# Fitting an antibody to an acidic cupin surface

Acidic loops beside aromatic and aliphatic side chains pose a chemical problem: a binder must cover nonpolar surface without burying carboxylates that lack a partner. The target here is an (S)-ureidoglycine aminohydrolase cupin domain-containing protein from Alphaproteobacteria, and the binder is an antibody Fv. Every structure and binding effect described here is predicted by computer, not measured.

Target: MIAFPDIISSSIAAEDWEPFEVGEVHMLRDDGDGKLSAGFWRATPEQAQGSTKVPCHQNEIVYIIHGHLTVETSGGEIHELKAGSCASFLKGSVNTWTVNEPTLEFFVYS

Starting antibody: VH: EVQLQQSGAELVKPGASVKLSCTASGFFLFLFSVHWVKQRPEQGLEWIGRIAQWFDSTKYDPKFQGKATITADTSSNTAYLQLSSLTSEDTAVYYCARNMTMKYWGQGTTLTVSS VL: DIVLTQSQKFMSTSVGDRVSVTCKASQNVKKYLAWYQQKPGQSPKALIYSATKRYSGVPDRFTGSGSGTDFTLTISNVQSEDLAEYFCQQGYTPPHTFGGGTKLEIK

A model of the two together, with the target as the first chain:
């Protein structure tokens, strides 16, 4: 049985980043059971190489700390997310993400 | 702490198939890509392929097309490498690793193909 | 396939020295190059990603440099525990090939 800390903290000043499929990630909490995963994601337009089709396999909430993302739903709906924006994504959707400028976000999957 | 625990050593006969496992602890495997790498002393490290379940994407080196099948099971937090039609050339240590640059590696599984 | 060439198979050095391991790609891989350390009997461990970025916990004496086709891993103030084989890997396009490795001996 793995014991996980009751409280974990971090900040945007954290230096413990790792490459992700697109961009880089700094995990805050991921206890391995898929019930709660949270962290920071960052990417530049070059790292994203245009747009990326991203299936939403879990409910996700994001907060954009800085930058600009464009999210297009499979039905053609367009959402522009900039600094201060929040977005909620339901499990089962497939969306196309475009990184328009260097972007930093906080995300939660549950 | 992030760990990848691989299944134990295998001794198999030519022509058989084998399925190697790689179980994640300390992270939800589904969020990350899992890469498989083959190592033989004189051949170095060879990238076999990777599964990125979040992106519904699996990719292989063409040299391993038809030889290797990479899958994962979310409920057991485990990735798999299946190798078919085994020959002596498949005798190697096989590693799994997390993410594009493979920050974390499993301990390796020794596969021996011998008649 | 992108071929990564580590021209020195074997290098010998002394504690406190500075050593450089080179990696040359057959095609432009931009900055998508990683470095790994593999000690005898162990799995590879990641040192550097994106050519120059150190993973957390990797000592400051490991420095990655280069872009495009020519890359270098520099180990300053070499320590006895740096006895290992060092591999480069490109992350630019699948198949994500490895260099042939450079074995570092510490005298």
């Amino acid at each position: 049985m793995i014991a996980f800390p009751d409280i974990i903290s971090s900040s945007i000043a954290a230096e413990d980043w790792e490459p992700f499929e697109v961009g880089e990630v700094h995990m805050l909490r991921d206890d391995g059971d898929g019930k709660l995963s949270a962290g920071f994601w960052r990417a530049t337009p070059e790292q994203a190489q245009g747009s990326t089709k991203v299936p939403c396999h879990q409910n996700e909430i994001v907060y954009i700390i800085h930058g600009h993302l464009t999210v297009e739903t499979s039905g053609g709906e367009i959402h522009e997310l900039k600094a201060g924006s929040c977005a909620s994504f339901l499990k089962g959707s497939v969306n196309t993400w475009t990184v328009n400028e260097p972007t930093l976000e906080f995300f939660v999957y549950s | 702490e992030v760990q990848l625990q691989q299944s134990g050593a295998e001794l198999v006969k030519p022509g058989a198939s084998v399925k190697l496992s790689c179980t994640a602890s300390g992270f939800f495997l589904f969020l990350f890509s899992v890469h498989w790498v083959k190592q033989r002393p004189e051949q170095g490290l060879e990238w076999i392929g990777r599964i990125a379940q979040w992106f519904d994407s699996t990719k292989y080196d063409p040299k391993f097309q038809g030889k290797a099948t990479i899958t994962a099971d979310t409920s057991s937090n485990t990735a798999y490498l299946q190798l078919s039609s085994l020959t002596s050339e498949d005798t190697a240590v096989y590693y799994c690793a997390r993410n594009m640059t493979m920050k974390y590696w499993g301990q390796g599984t020794t596969l021996t193909v011998s008649s | 396939d992108i071929v990564l060439t580590q021209s020195q198979k074997f290098m010998s050095t002394s504690v406190g020295d500075r050593v450089s391991v080179t990696c040359k790609a057959s095609q432009n891989v931009k900055k998508y190059l990683a470095w790994y350390q593999q000690k005898p009997g162990q799995s590879p461990k990641a040192l550097i990603y994106s050519a120059t970025k150190r993973y957390s916990g990797v000592p400051d004496r490991f420095t990655g440099s280069g872009s495009g086709t020519d890359f270098t891993l520099t180990i300053s103030n070499v320590q006895s525990e740096d006895l290992a084989e060092y591999f480069c890997q490109q992350g630019y396009t699948p198949p994500h090939t490895f260099g042939g490795g450079t074995k570092l001996e510490i005298k």

Numbering is sequential along each chain. Antibody residues are marked heavy or light, and unmarked residues are the target's. Each mutant is compared with the parent sequence, the best design so far.

## Heavy Q53L and M100V

Heavy Gln53 in CDR-H2 grazes His57, while heavy Met100 in CDR-H3 brushes Phe20 and Glu21. The mutant is predicted to bind worse and is set aside. Neither new side chain makes much contact, and heavy Trp54 loses His57 and Gln58, suggesting an indirect cost from a shifted loop.

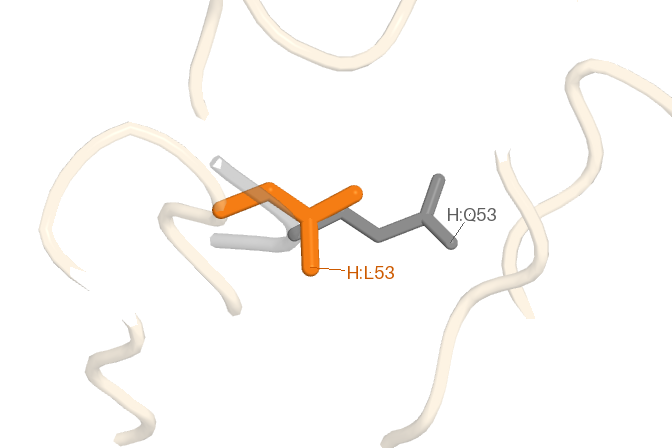
Heavy Q53L, with no target residue near enough to draw; close-ups show old side chains in gray, new ones in orange and target residues in blue. Only one of the repeated predictions is pictured each time, with dashes for its possible hydrogen bonds; the text counts only contacts that most of the models share.

## Heavy F27Y, F55K and R98H

Heavy Phe27 in CDR-H1 skims Asp30 and Gly32, heavy Phe55 packs against Glu21, Thr52 and Val54, and heavy Arg98 forms a salt bridge with Glu18. Predicted affinity is far lower, so the parent sequence stays. No reliable pose emerges, which leaves the cause unknown.

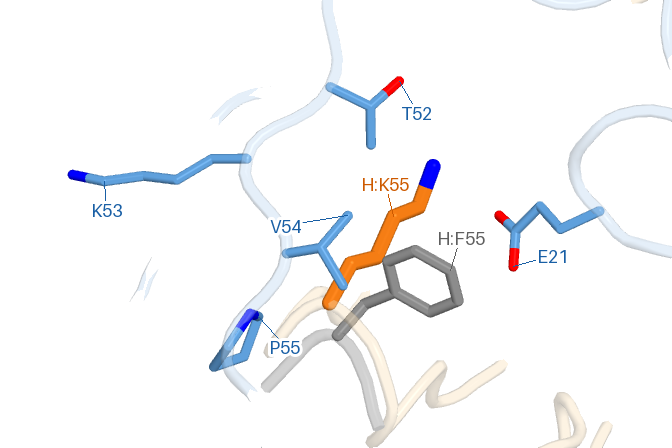
Heavy F55K beside Glu21, Thr52, Val54 and Pro55.

## Heavy F30I with light Y49D and Y55H

Heavy Phe30 rests on His57. Light Tyr49, a framework residue, contacts Pro19, and light Tyr55 contacts Glu18 and Pro19. This mutant scores below the parent sequence and is dropped. Heavy Ile30 and light Asp49 keep their partners, but light His55 has none. Lost packing or added negative charge near an acidic loop could be responsible.

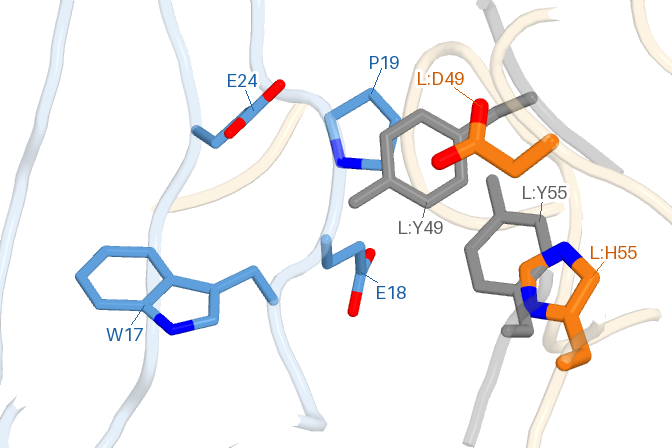
Light Y49D and Y55H near Trp17, Glu18, Pro19 and Glu24.

## Heavy F28M and N99L

Heavy Phe28 packs on Gly34, and its backbone hydrogen-bonds to Asp30. Heavy Asn99 hydrogen-bonds to Glu18 and the Pro19 backbone. The pair is predicted to be deleterious and is not kept. Heavy Met28 preserves the backbone bond, but heavy Leu99 offers only packing on Glu18 and Phe20, perhaps leaving polar groups unsatisfied. Heavy Trp54 again loses His57 and Gln58.

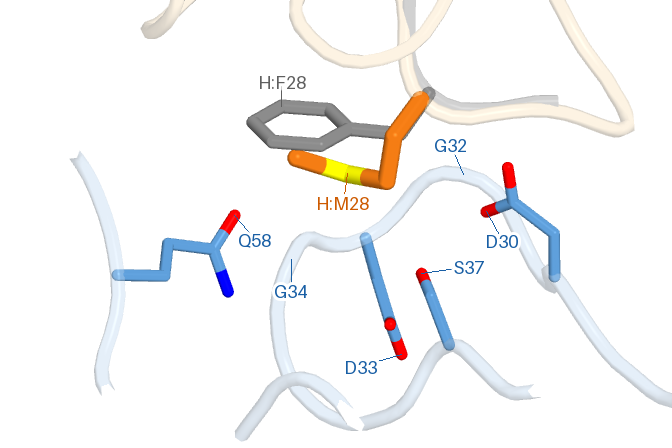
Heavy F28M near Asp30, Gly32, Gly34 and Ser37.

## Heavy F28S, F30W and W54I

Heavy Phe28 lies on Gly34 and heavy Phe30 on His57. Heavy Trp54 covers His57, Gln58 and Tyr109, with a backbone hydrogen bond to His57. Together the replacements are predicted to be beneficial, and this mutant becomes the parent sequence.

Heavy Trp30 now covers those same three residues, while heavy Ile54 settles on Phe20. Heavy Ser28 adds hydrogen bonds to Asp30 and Ser37. The two loops may divide the surface more comfortably this way, though this mutant alone cannot apportion credit.

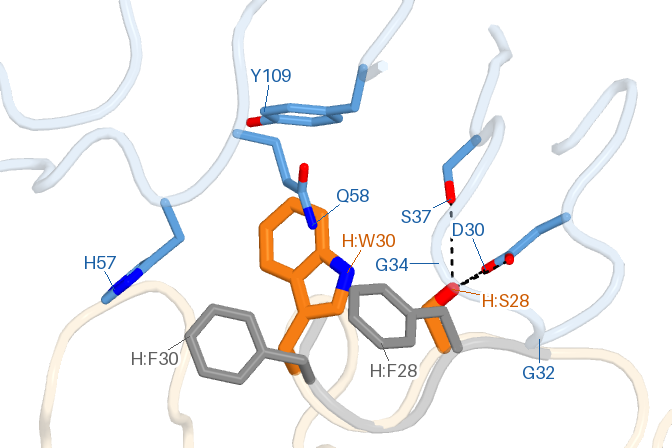
Heavy F28S and F30W among Asp30, Ser37, His57, Gln58 and Tyr109.

## Heavy I54W

Heavy Ile54, which packs on Phe20, returns to tryptophan. Predicted affinity is lower, and isoleucine stays. The indole touches Phe20 and Val54 and hydrogen-bonds to Tyr109, but heavy Phe55 loses Val54. With heavy Trp30 present, a second large ring probably crowds its neighbors despite making more contacts itself.

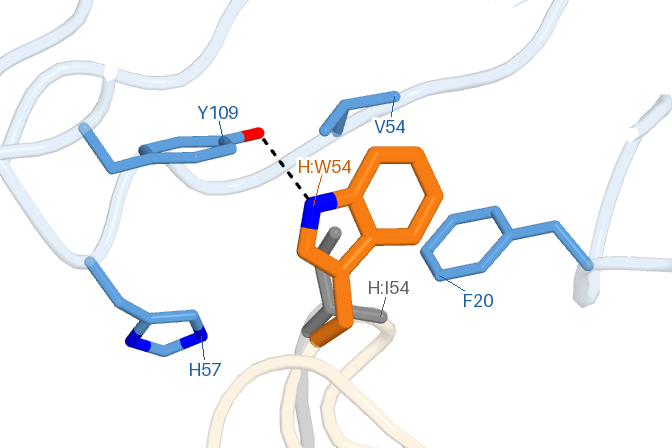
Heavy I54W with Phe20, Val54, His57 and Tyr109.

## Heavy R50S and Y104E

Heavy Arg50 forms a salt bridge with Glu21, and heavy Tyr104 only grazes Glu18. The combination is predicted to be neutral and is not adopted. Neither new residue holds a steady contact. New backbone hydrogen bonds from CDR-H1 to Asp30 and Asp31 may offset the loss, so the bridge appears dispensable here.

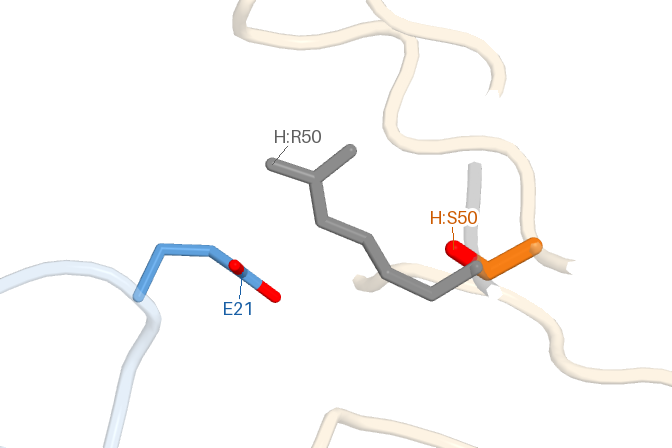
Heavy R50S opposite Glu21.

## Heavy F27S

Heavy Phe27 makes only glancing contact with Asp30, Asp31 and Gly32. The mutant is predicted to bind better and takes over as the parent sequence.

Heavy Ser27 hydrogen-bonds to Asp30, and heavy Arg98 gains a salt bridge to that residue. Heavy Ser28 switches from Asp30 and Ser37 to the Gly34 backbone. A small hydroxyl side chain probably suits this acidic loop better than a ring, which cannot satisfy a carboxylate and may obstruct other partners.

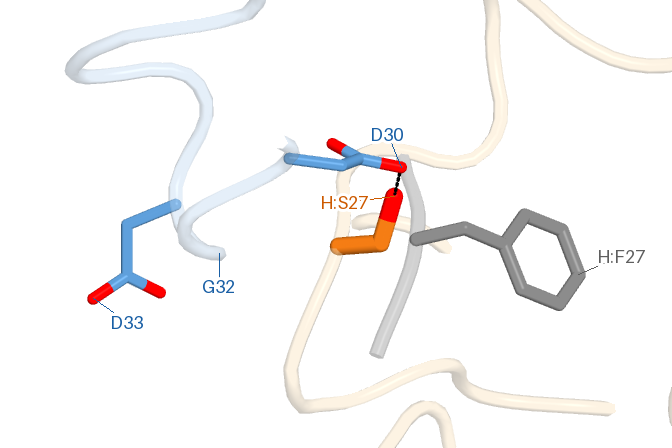
Heavy F27S beside Asp30, Gly32 and Asp33.

## Heavy G26N and S33L with light Y49R

Heavy Gly26 skims the Asp30 loop, heavy Ser33 hydrogen-bonds to Glu21, and light Tyr49 packs on Glu18 and Pro19. These replacements are predicted to be strongly harmful and are discarded. Heavy Asn26 bonds to Asp31 through its backbone, and light Arg49 bonds to the Trp17 backbone. However, heavy Leu33 cannot hydrogen-bond to Glu21, and heavy Ser27 loses its bond to Asp30. Both losses plausibly contribute.

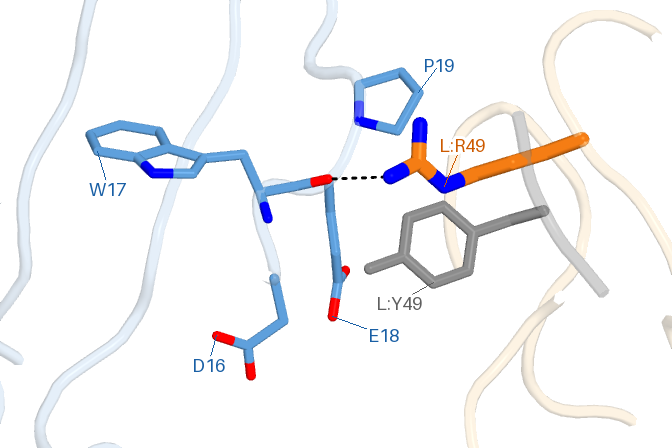
Light Y49R near Asp16, Trp17, Glu18 and Pro19.

## Heavy I54M and F55L with light Y55D

Heavy Ile54 contacts Phe20, heavy Phe55 spans Glu21, Val22, Thr52 and Val54, and light Tyr55 now just brushes Glu18. Predicted affinity is about the same, so the parent sequence stands. Heavy Met54 keeps Phe20, heavy Leu55 retains only Glu21, and light Asp55 has no steady partner. The ring at heavy 55 seems less important than its spread of contacts suggests.

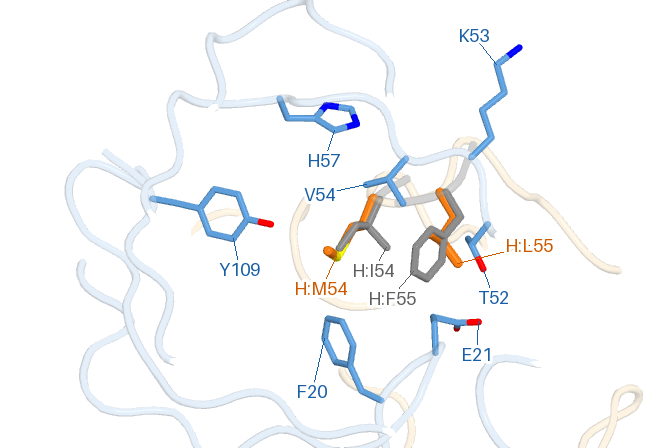
Heavy F55L and I54M near Phe20, Glu21, Thr52 and Val54.

## Heavy L31V and Q53W with light S50D

Heavy Leu31 packs on Tyr109, the heavy Gln53 backbone hydrogen-bonds to His57, and light Ser50 grazes Pro19. The mutant scores far below the parent sequence and goes no further. Heavy Val31 no longer reaches Tyr109, while light Asp50 remains peripheral. Heavy Trp53 packs on His57 without the backbone bond, and heavy Trp30 loses that histidine. Shortening one side chain and enlarging another may disrupt this patch.

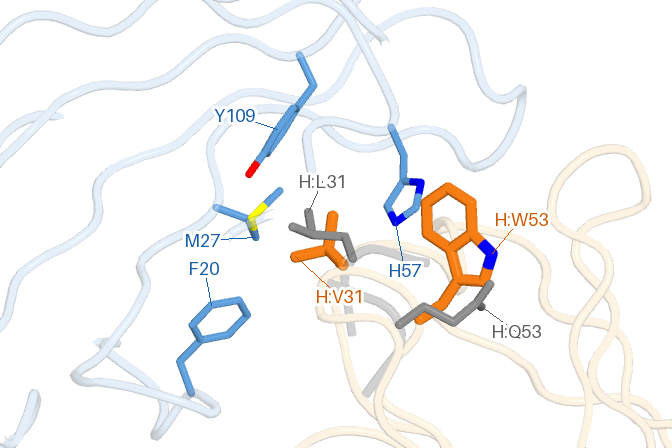
Heavy L31V and Q53W with Phe20, Met27, His57 and Tyr109.

## Heavy I54V with light K53Y and Y55E

Heavy Ile54 sits on Phe20. In CDR-L2, light Lys53 grazes Glu15 and Trp17, and light Tyr55 grazes Glu18. The replacements are predicted to be harmless but bring no gain, and are left behind. Heavy Val54 still reaches Phe20, and the new light residues make little or no contact, consistent with a tolerant rim.

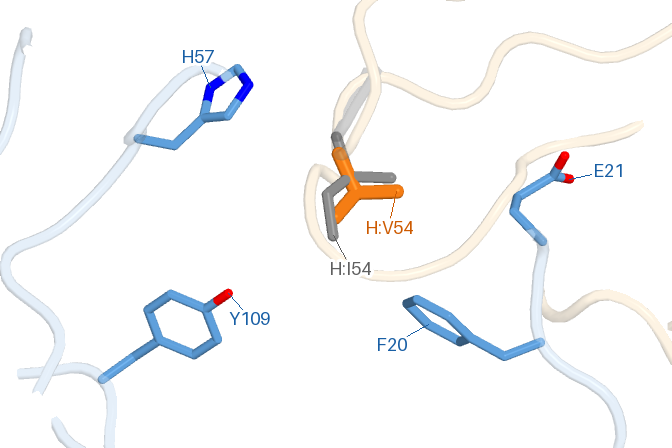
Heavy I54V near Phe20, Glu21, His57 and Tyr109.

## Heavy S28F and F55I

Heavy Ser28 hydrogen-bonds to the Gly34 backbone, while heavy Phe55 lies across Glu21, Val22, Thr52 and Val54. This pair is predicted to be helpful and gives the new parent sequence.

The restored heavy Phe28 packs against Gly34, Lys35, Leu36, Ser37, Gln58 and Tyr109, a much broader footprint than it had initially. Heavy Ile55 keeps Glu21 and Thr52, and framework residue heavy Thr74 gains a hydrogen bond to His57. The earlier replacements may have let the ring seat more deeply, although either of the present two could supply the gain.

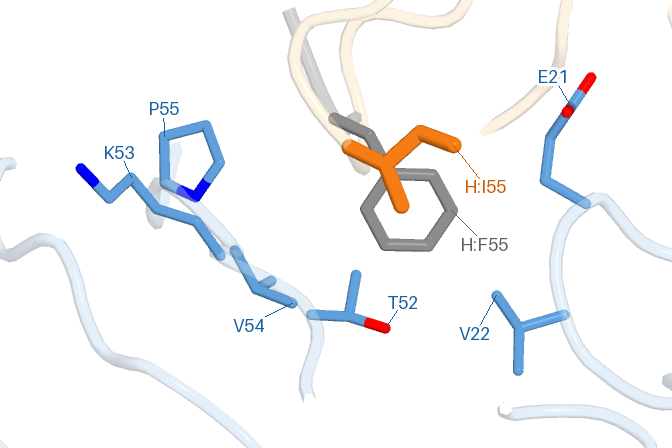
Heavy F55I beside Glu21, Val22, Thr52 and Val54.

## Heavy R50K

Heavy Arg50 pairs with Glu21. Its replacement is predicted to be neutral, and arginine is retained. Lysine makes the same salt bridge, suggesting that the guanidinium shape is unnecessary.

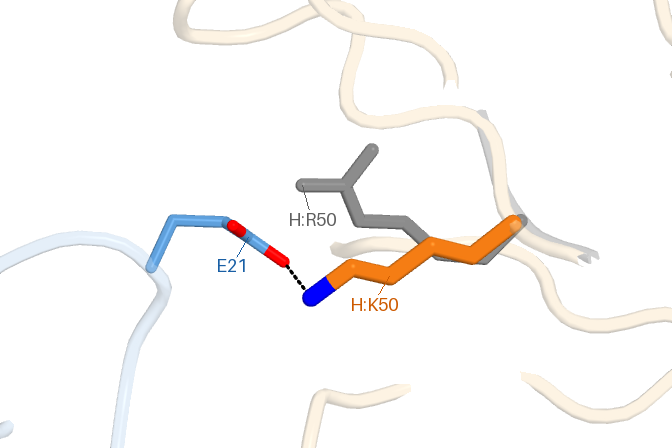
Heavy R50K opposite Glu21.

## Heavy S27F and I54W with light Y55H

Heavy Ser27 hydrogen-bonds to the side chain and backbone of Asp30, heavy Ile54 packs on Phe20 and Glu21, and light Tyr55 brushes Glu18. The mutant is predicted to bind much worse, leaving the parent sequence in place. Heavy Phe27 cannot make the serine's bonds, and light His55 lacks a steady contact. Heavy Trp54 spreads onto Val22 and Val54, while heavy Ile55 loses Glu21 and heavy Thr74 loses His57. Both large rings were disfavored in single replacements, so their costs probably combine.

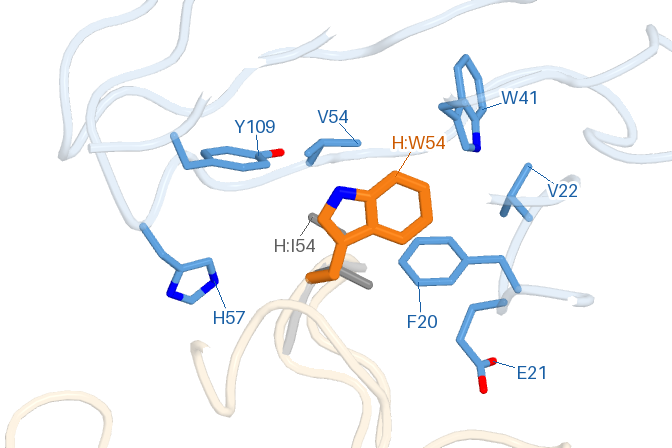
Heavy I54W among Phe20, Glu21, Val22 and Val54.

## The resulting antibody

The best design carries heavy F27S, F30W, W54I and F55I, with heavy Phe28 restored and the light chain unchanged. It is predicted to bind far better than the starting antibody, with a confidently modelled interface.

Final sequence: VH: EVQLQQSGAELVKPGASVKLSCTASGSFLWLFSVHWVKQRPEQGLEWIGRIAQIIDSTKYDPKFQGKATITADTSSNTAYLQLSSLTSEDTAVYYCARNMTMKYWGQGTTLTVSS VL: DIVLTQSQKFMSTSVGDRVSVTCKASQNVKKYLAWYQQKPGQSPKALIYSATKRYSGVPDRFTGSGSGTDFTLTISNVQSEDLAEYFCQQGYTPPHTFGGGTKLEIK

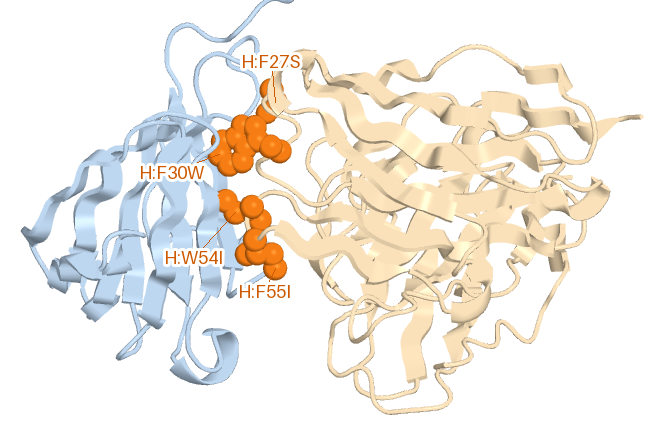
The final complex, with the target in pale blue, the antibody in pale orange and side chains that differ from the start as orange spheres.

## What this target wants

The predictions favor a CDR-H1 with two kinds of chemistry. Heavy 27 does best as a small hydrogen-bonding residue facing Asp30, with heavy Arg98 supplying a countercharge. Next to it, heavy Phe28, Trp30 and Leu31 converge on Tyr109, and the two aromatics extend over Gly34 to Ser37, His57 and Gln58.

In CDR-H2, moderate aliphatic side chains suit heavy 54 and 55 against Phe20, Glu21 and Thr52. Heavy Ser33 and Asn99 are worth keeping as hydrogen-bond partners for Glu21 and Glu18, as is light Tyr49 over Pro19, though that evidence comes from combined replacements. Heavy 50 and light 53 and 55 appear more forgiving.

The predictions argue most clearly against phenylalanine at heavy 27 and tryptophan at heavy 54 alongside heavy Trp30. More tentatively, they discourage bulk at heavy 53, a shorter side chain at heavy 31, and leucine where a polar residue meets a target carboxylate.